Biochemist: The target is a HepT-like domain-containing protein from Pseudanabaena.

Target sequence: MLVERAIAGWQKFLQTNDELYLDSVALSLHGFYGGLERLFEIIATRIDGERPEGNEWHYSLLMQMSNDLSDIRPAVISEICKEMLNGYRKFRHVVRHVYAFEFDSEIIGDGVKDLVRAFELSRRELIGFAEFLEGQSNL

Starting minibinder: MKKLRKRRKKNKNGGLFSDEEIYEVIEAIFLFLLYVDKPPGSPPKGSKKERKLEEEEEKKESEEDKKKLERYLKKFERRIRRRRRR

Folding the sequences together gives this model.
Amino acid sequence: MLVERAIAGWQKFLQTNDELYLDSVALSLHGFYGGLERLFEIIATRIDGERPEGNEWHYSLLMQMSNDLSDIRPAVISEICKEMLNGYRKFRHVVRHVYAFEFDSEIIGDGVKDLVRAFELSRRELIGFAEFLEGQSNL
Amino acid sequence: MKKLRKRRKKNKNGGLFSDEEIYEVIEAIFLFLLYVDKPPGSPPKGSKKERKLEEEEEKKESEEDKKKLERYLKKFERRIRRRRRR
């Protein structure tokens, strides 16, 4: 839904030049990364036993997910996936600060351009991590 | 770095995580993926431009990933019911 909504909203913006569709796309991109980040917080808490804190915790959490943690778990996401997701992490800042400015359609369009691949790579790697966890189970 | 982890106890499998921790995370993964991914039978896009070869390869990979997800959903529904004492 979020990925499809972002793509549809972007197409509507391209068809109409109506900037209200940019707001919808930005919200969907923010929702995509926000949901993923919440999942990473659960992994950090339940699996890693430590969650990053401080001013840069959003970036530190993303880095933590891309690291092998010796004797705990393999990397949750690849370095390539981390690099793609880092672009979406910065949308947190854009959404928070933009109501005094119009959204930059180039930045939003770049986010949509790679969104399907970013999600498909995340999905593949998260399923792989679920397989690792299942191997730790008695059931 | 050893302050990172709480004291761990072995389960029957000799693993580092309880079944509760494992399935909580697996459930969170699938809830996220289902929430983000699901379109009900989406039609073609409005754009007419297509890269047929590249798109076909991506669709094949996506279909395989969806089948894996469905298999895991069925397994996890059964396991979740057992964990809830049913």

Structural biologist: Every structure and outcome here is a computed prediction, not a laboratory measurement.

Biochemist: If the starting binder, our first parent, acquires D19->Q, E21->Y and R79->Y, which way does binding move?

Structural biologist: Probably nowhere; the prediction stays flat. Q19 and Y21 settle against the target's S137 and R46, but Y79 gives up arginine's salt bridge to target E134. Gains and losses may cancel, and the parent stays.

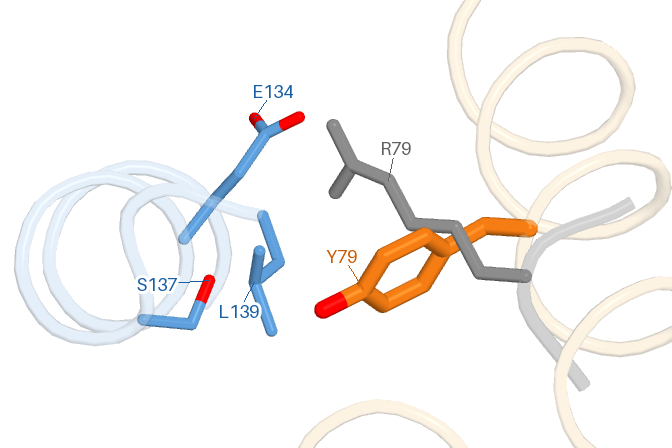
R79->Y near target E134, S137 and L139, with the old side chain gray, the new one orange and target residues blue. Throughout, dashed lines are the polar contacts of just the one model drawn; the text follows the consensus of the predictions, so the two can differ.

Biochemist: Do P39->A, P43->R and Y72->N tend to improve or spoil binding?

Structural biologist: They improve predicted binding greatly, making this the new parent. Alanine has the backbone NH that proline lacks, and A39 forms a backbone hydrogen bond with target M1 while touching L2. R43 only grazes target E4. N72 trades tyrosine's broader contact for a hydrogen bond to target E134. The binder also shifts, so no single change can claim the gain.

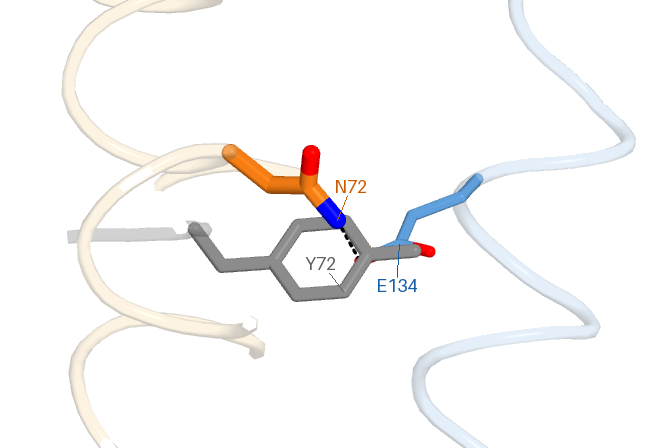
Y72->N beside target E134, with the old binder laid onto the new pose.

Biochemist: Do F32->H and F76->Y favour binding or disfavour it?

Structural biologist: They strongly disfavour it in the prediction. Binder F32 fills a hydrophobic patch formed by the target's F32, G35, L36, L39 and L126. The smaller, polar histidine reaches only L36 and L39, a plausible cost, although Y76 also leaves target S137 and L139 to hydrogen-bond with E134.

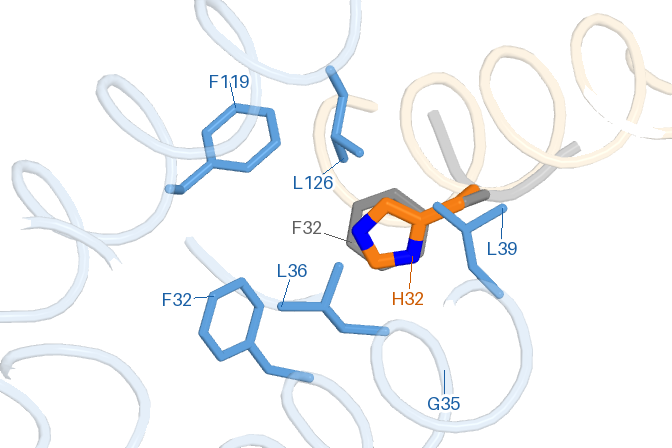
F32->H among target F32, G35, L36, L39, F119 and L126.

Biochemist: True or false: with I22->V, R43->P and E61->R, the binder holds less tightly than the parent.

Structural biologist: False; predicted binding is roughly equal, so the parent stays. V22 keeps target L133 but loses S137. R61 replaces salt bridges to target R123 and R124 with a like charge near R124, a surprising thing to tolerate. Proline's return at 43 suggests the arginine there contributes little.

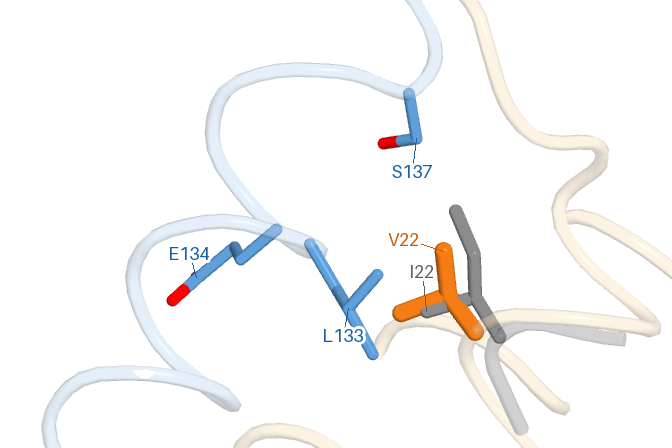
I22->V near target L133, E134 and S137.

Biochemist: Do D19->N, F32->W and E58->I improve complementarity?

Structural biologist: No, predicted binding worsens. N19 remains peripheral, and W32 extends to target F119 and S122 while losing L39. I58 forfeits glutamate's salt bridges to target R123 and R124, which may be the cost, but this round cannot separate the changes.

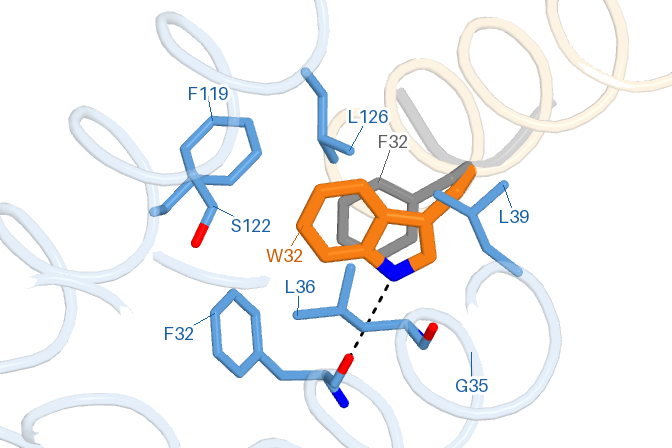
F32->W among target F32, G35, L36, L39, F119, S122 and L126.

Biochemist: Suppose the parent acquires L4->A and E24->Q. Where does binding go?

Structural biologist: It is predicted to stay level, and neither change is kept. Binder position 4 has no lasting contact either way. Q24 replaces the salt bridge to target R46 with a hydrogen bond, so a neutral polar partner seems sufficient.

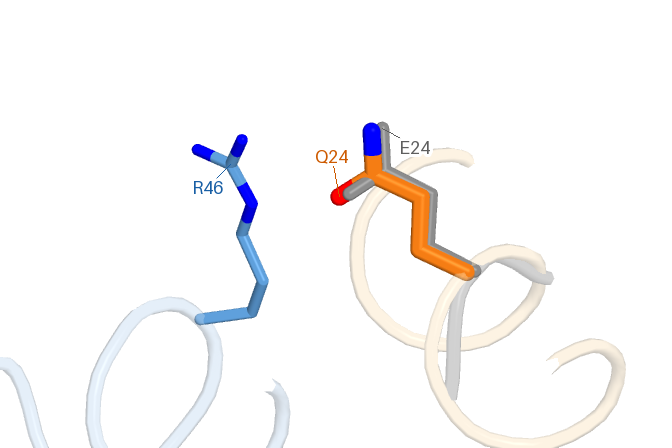
E24->Q beside target R46.

Biochemist: Would D37->Y, A39->V and S42->F help or spoil binding?

Structural biologist: They are expected to spoil it. Y37 adds target F119, V39 keeps the backbone bond to M1, and F42 reaches target R5, A8, G9 and Y21. However, the binder moves and its P44 loses target I7. Perhaps this loop accommodates the extra bulk poorly.

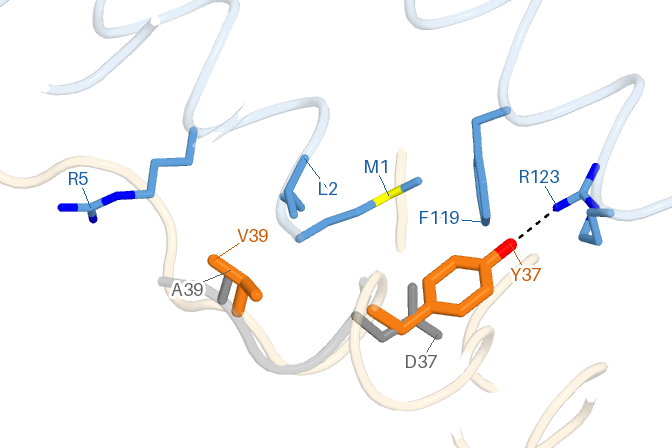
A39->V and D37->Y near target M1, L2, R5, F119 and R123.

Biochemist: Is binding favoured or disfavoured by E58->S, N72->Y and F76->L?

Structural biologist: Disfavoured, by prediction. S58 loses the salt bridges to target R123 and R124, as isoleucine did. Y72 touches target E134 without asparagine's hydrogen bond, and L76 moves from S137 and L139 to E134. The repeated loss at 58 suggests its acid is useful.

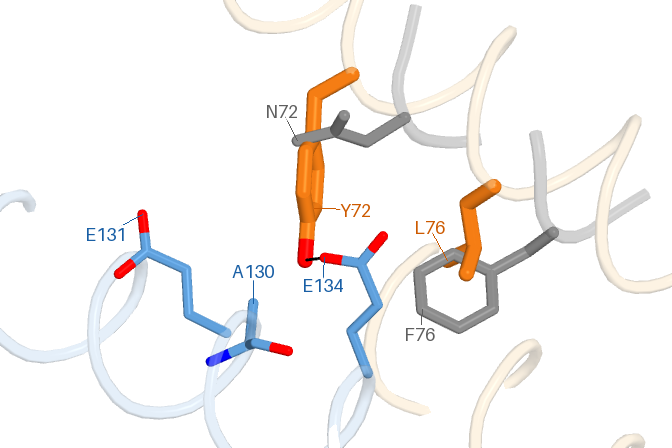
N72->Y and F76->L near target A130, E131 and E134, with the old binder laid onto the new pose.

Biochemist: True or false: L4->Y with L33->T weakens binding.

Structural biologist: False; computed binding is about equal, and the parent stands. Y4 finds target Q64 and L69, while the shorter T33 keeps target R123 but loses F119. Binder F32 now touches F119, possibly compensating.

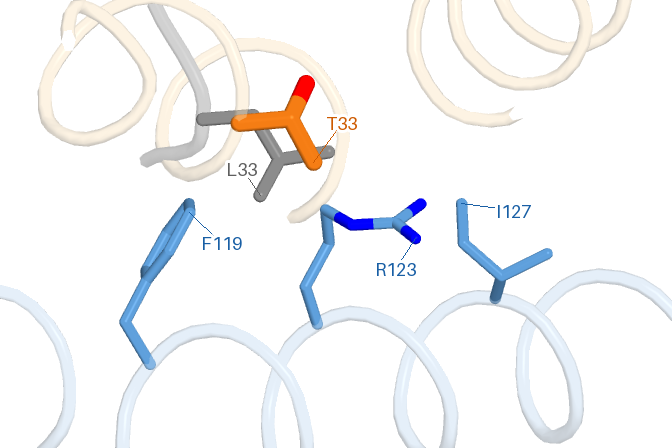
L33->T near target F119, R123 and I127.

Biochemist: Do E24->Y, S42->Y and R79->W give a better fit?

Structural biologist: No, modelled binding worsens. Y24 lies against target I42 and R46 without the salt bridge, Y42 only brushes target S24, and W79 meets E134. The binder shifts and A39 loses its backbone bond to target M1, which the added rings apparently do not repay.

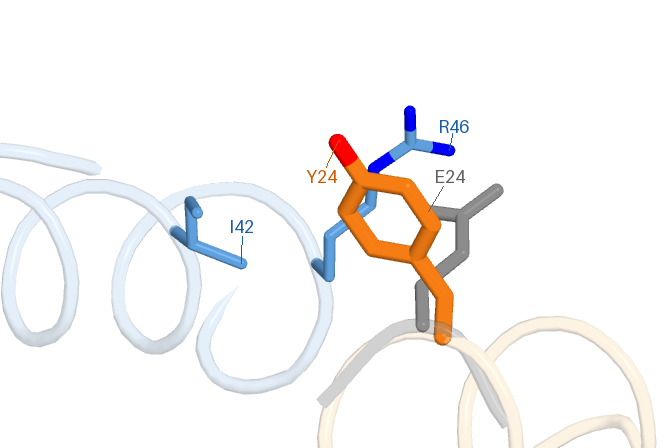
E24->Y beside target I42 and R46.

Biochemist: If the parent takes R5->L and D19->S, which way does binding move?

Structural biologist: Sharply downward, the prediction says. L5 touches target I72 just as arginine does, and S19 loses only a glancing contact with S137. The binder shifts and its R8 loses hydrogen bonds to the backbone of target R46 and I47, but the local contacts don't explain so large a drop.

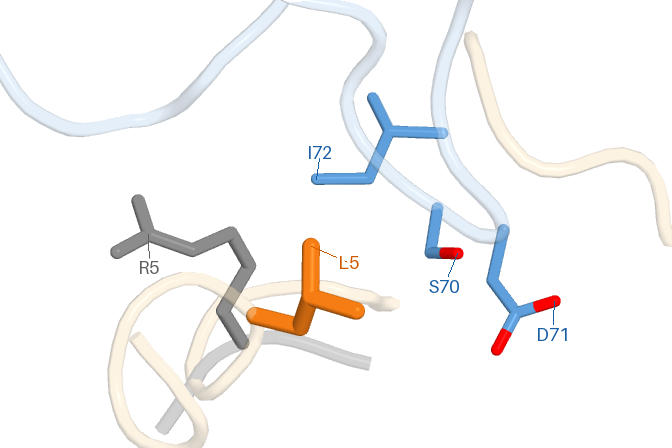
R5->L near target S70, D71 and I72, with the old binder laid onto the new pose.

Biochemist: Do A28->N, L69->E and K75->H tend to improve or spoil binding?

Structural biologist: They spoil it, as modelled. N28 still meets target I42, now putting a polar amide against a hydrocarbon. E69 loses leucine's contact with target I127, and H75 makes no lasting contact. Poorer hydrophobic matching is a reasonable guess.

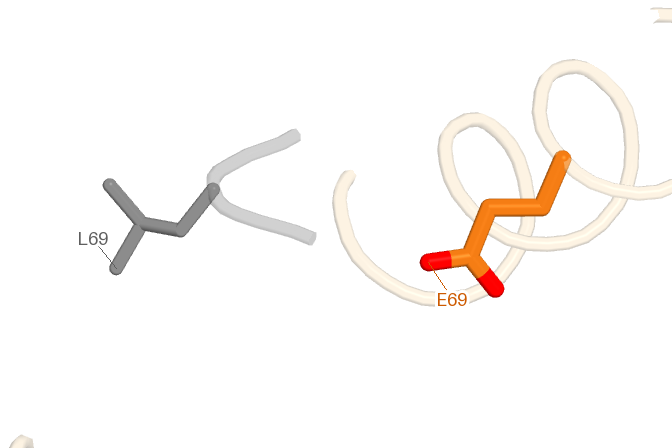
L69->E, with the old binder laid onto the new pose and no target residue close enough to draw.

Biochemist: Do G41->V, E61->Q and L69->F favour binding?

Structural biologist: They are predicted to disfavour it. V41 only skims target E4, Q61 loses the salt bridges to R123 and R124, and F69 loses I127. Since arginine at 61 was tolerated, I suspect position 69, where hydrophobicity alone may not suffice, or the loss of glycine's flexibility.

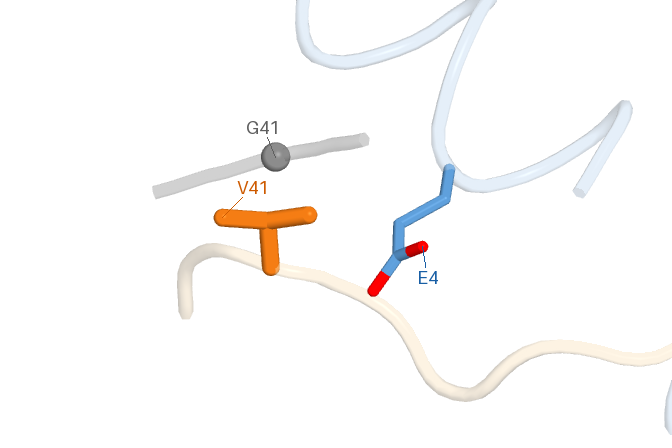
G41->V near target E4, with the old binder laid onto the new pose.

Biochemist: True or false: the F17->V, E24->D and A39->V variant binds less tightly than the parent.

Structural biologist: True, far less tightly in the prediction. Binder F17 nestles among target I47, I72, F132, L133 and Q136, whereas valine scarcely reaches that site. D24 keeps the salt bridge to target R46, and V39 loses the backbone bond to M1. The missing ring is my leading suspect, though it is not isolated.

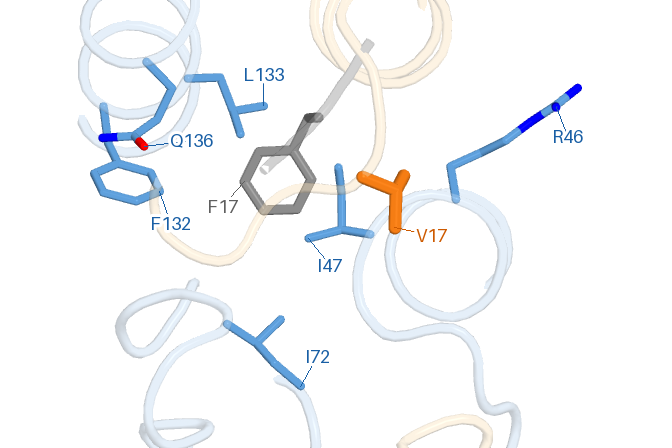
F17->V near target R46, I47, I72, F132, L133 and Q136.

Biochemist: Do F32->W and N72->F improve complementarity?

Structural biologist: Yes, predicted binding improves, and this becomes the parent. W32 gives up target L39 but adds F119 and S122. F72 exchanges the hydrogen bond to target E134 for contact across A130, E131 and E134. Broader burial may outweigh that loss and the loss of A39's backbone bond. W32 also appeared in a losing round, so its companions evidently matter.

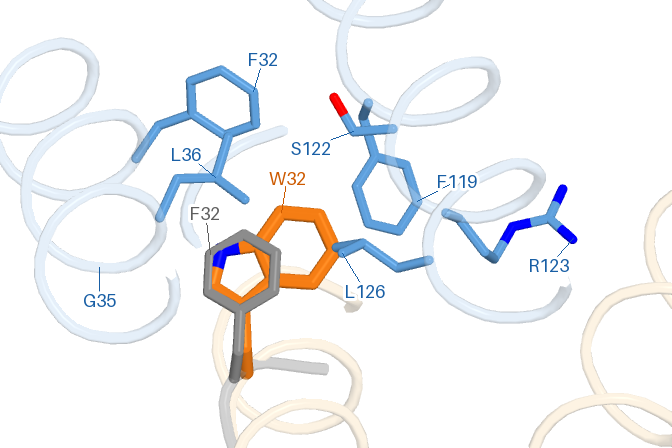
F32->W among target F32, G35, L36, F119, S122, R123 and L126.

Biochemist: Give this parent V36->A and K38->Y. Which way does binding go?

Structural biologist: Probably nowhere; it is predicted to hold steady, and the parent stays. A36 loses target F32, and its backbone pairing moves from target M1 and L2 to V3. Y38 swaps a salt bridge with target E4 for a hydrogen bond to E120, apparently an even trade.

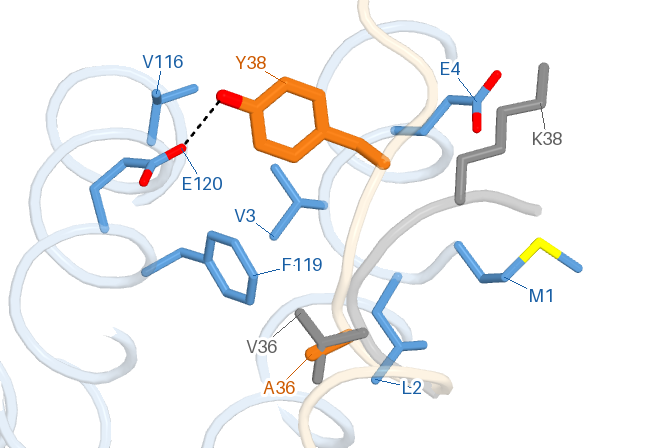
V36->A and K38->Y near target M1, L2, V3, E4, V116, F119 and E120.

Biochemist: Do K2->R and F76->M improve or spoil binding?

Structural biologist: Seemingly neither, by prediction. Binder position 2 stays clear of the target, while M76 trades target E134 and S137 for L139, suggesting some latitude at this edge. Neither change is kept.

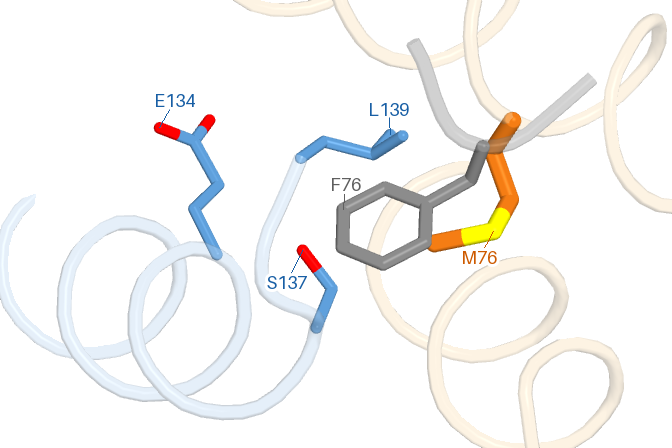
F76->M near target E134, S137 and L139.

Biochemist: Which design comes out best overall?

Structural biologist: The one carrying F32->W, P39->A, P43->R and Y72->F relative to the start. It is predicted to bind far better, with a confidently modelled interface.

Final sequence: MKKLRKRRKKNKNGGLFSDEEIYEVIEAIFLWLLYVDKAPGSRPKGSKKERKLEEEEEKKESEEDKKKLERFLKKFERRIRRRRRR

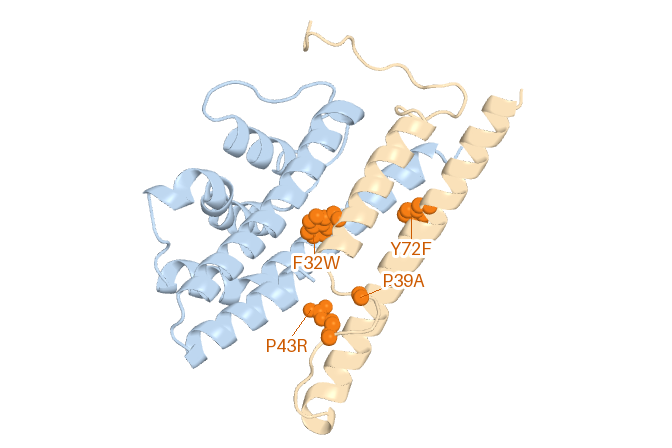
The final complex, with the target pale blue, the binder pale orange and side chains that differ from the start as orange spheres.

Biochemist: So what does this target want from a binder?

Structural biologist: The predictions favour a hydrophobic core with large rings at binder positions 17 and 32: phenylalanine near target I47, I72 and F132, and tryptophan or phenylalanine near target L36 and L126. Between them, binder I22, V25, I26 and I29 cover the surface from target L133 to L39. On the second helix, the favoured design has leucine at 69 against target I127 and phenylalanine at 72 across A130, E131 and E134.

Around that core, they favour an acid or amide at binder 24 for target R46, glutamate at 58 near R123 and R124, and backbone pairing between binder 36 to 39 and the target's N-terminus, with alanine at 39. They argue against shrinking either core ring, replacing L69 or E58, and adding bulk at binder 39, 41 or 42. Changing R5 and D19 together also fares badly, for unclear reasons. Since the changes always come in groups, each single-position preference remains an inference.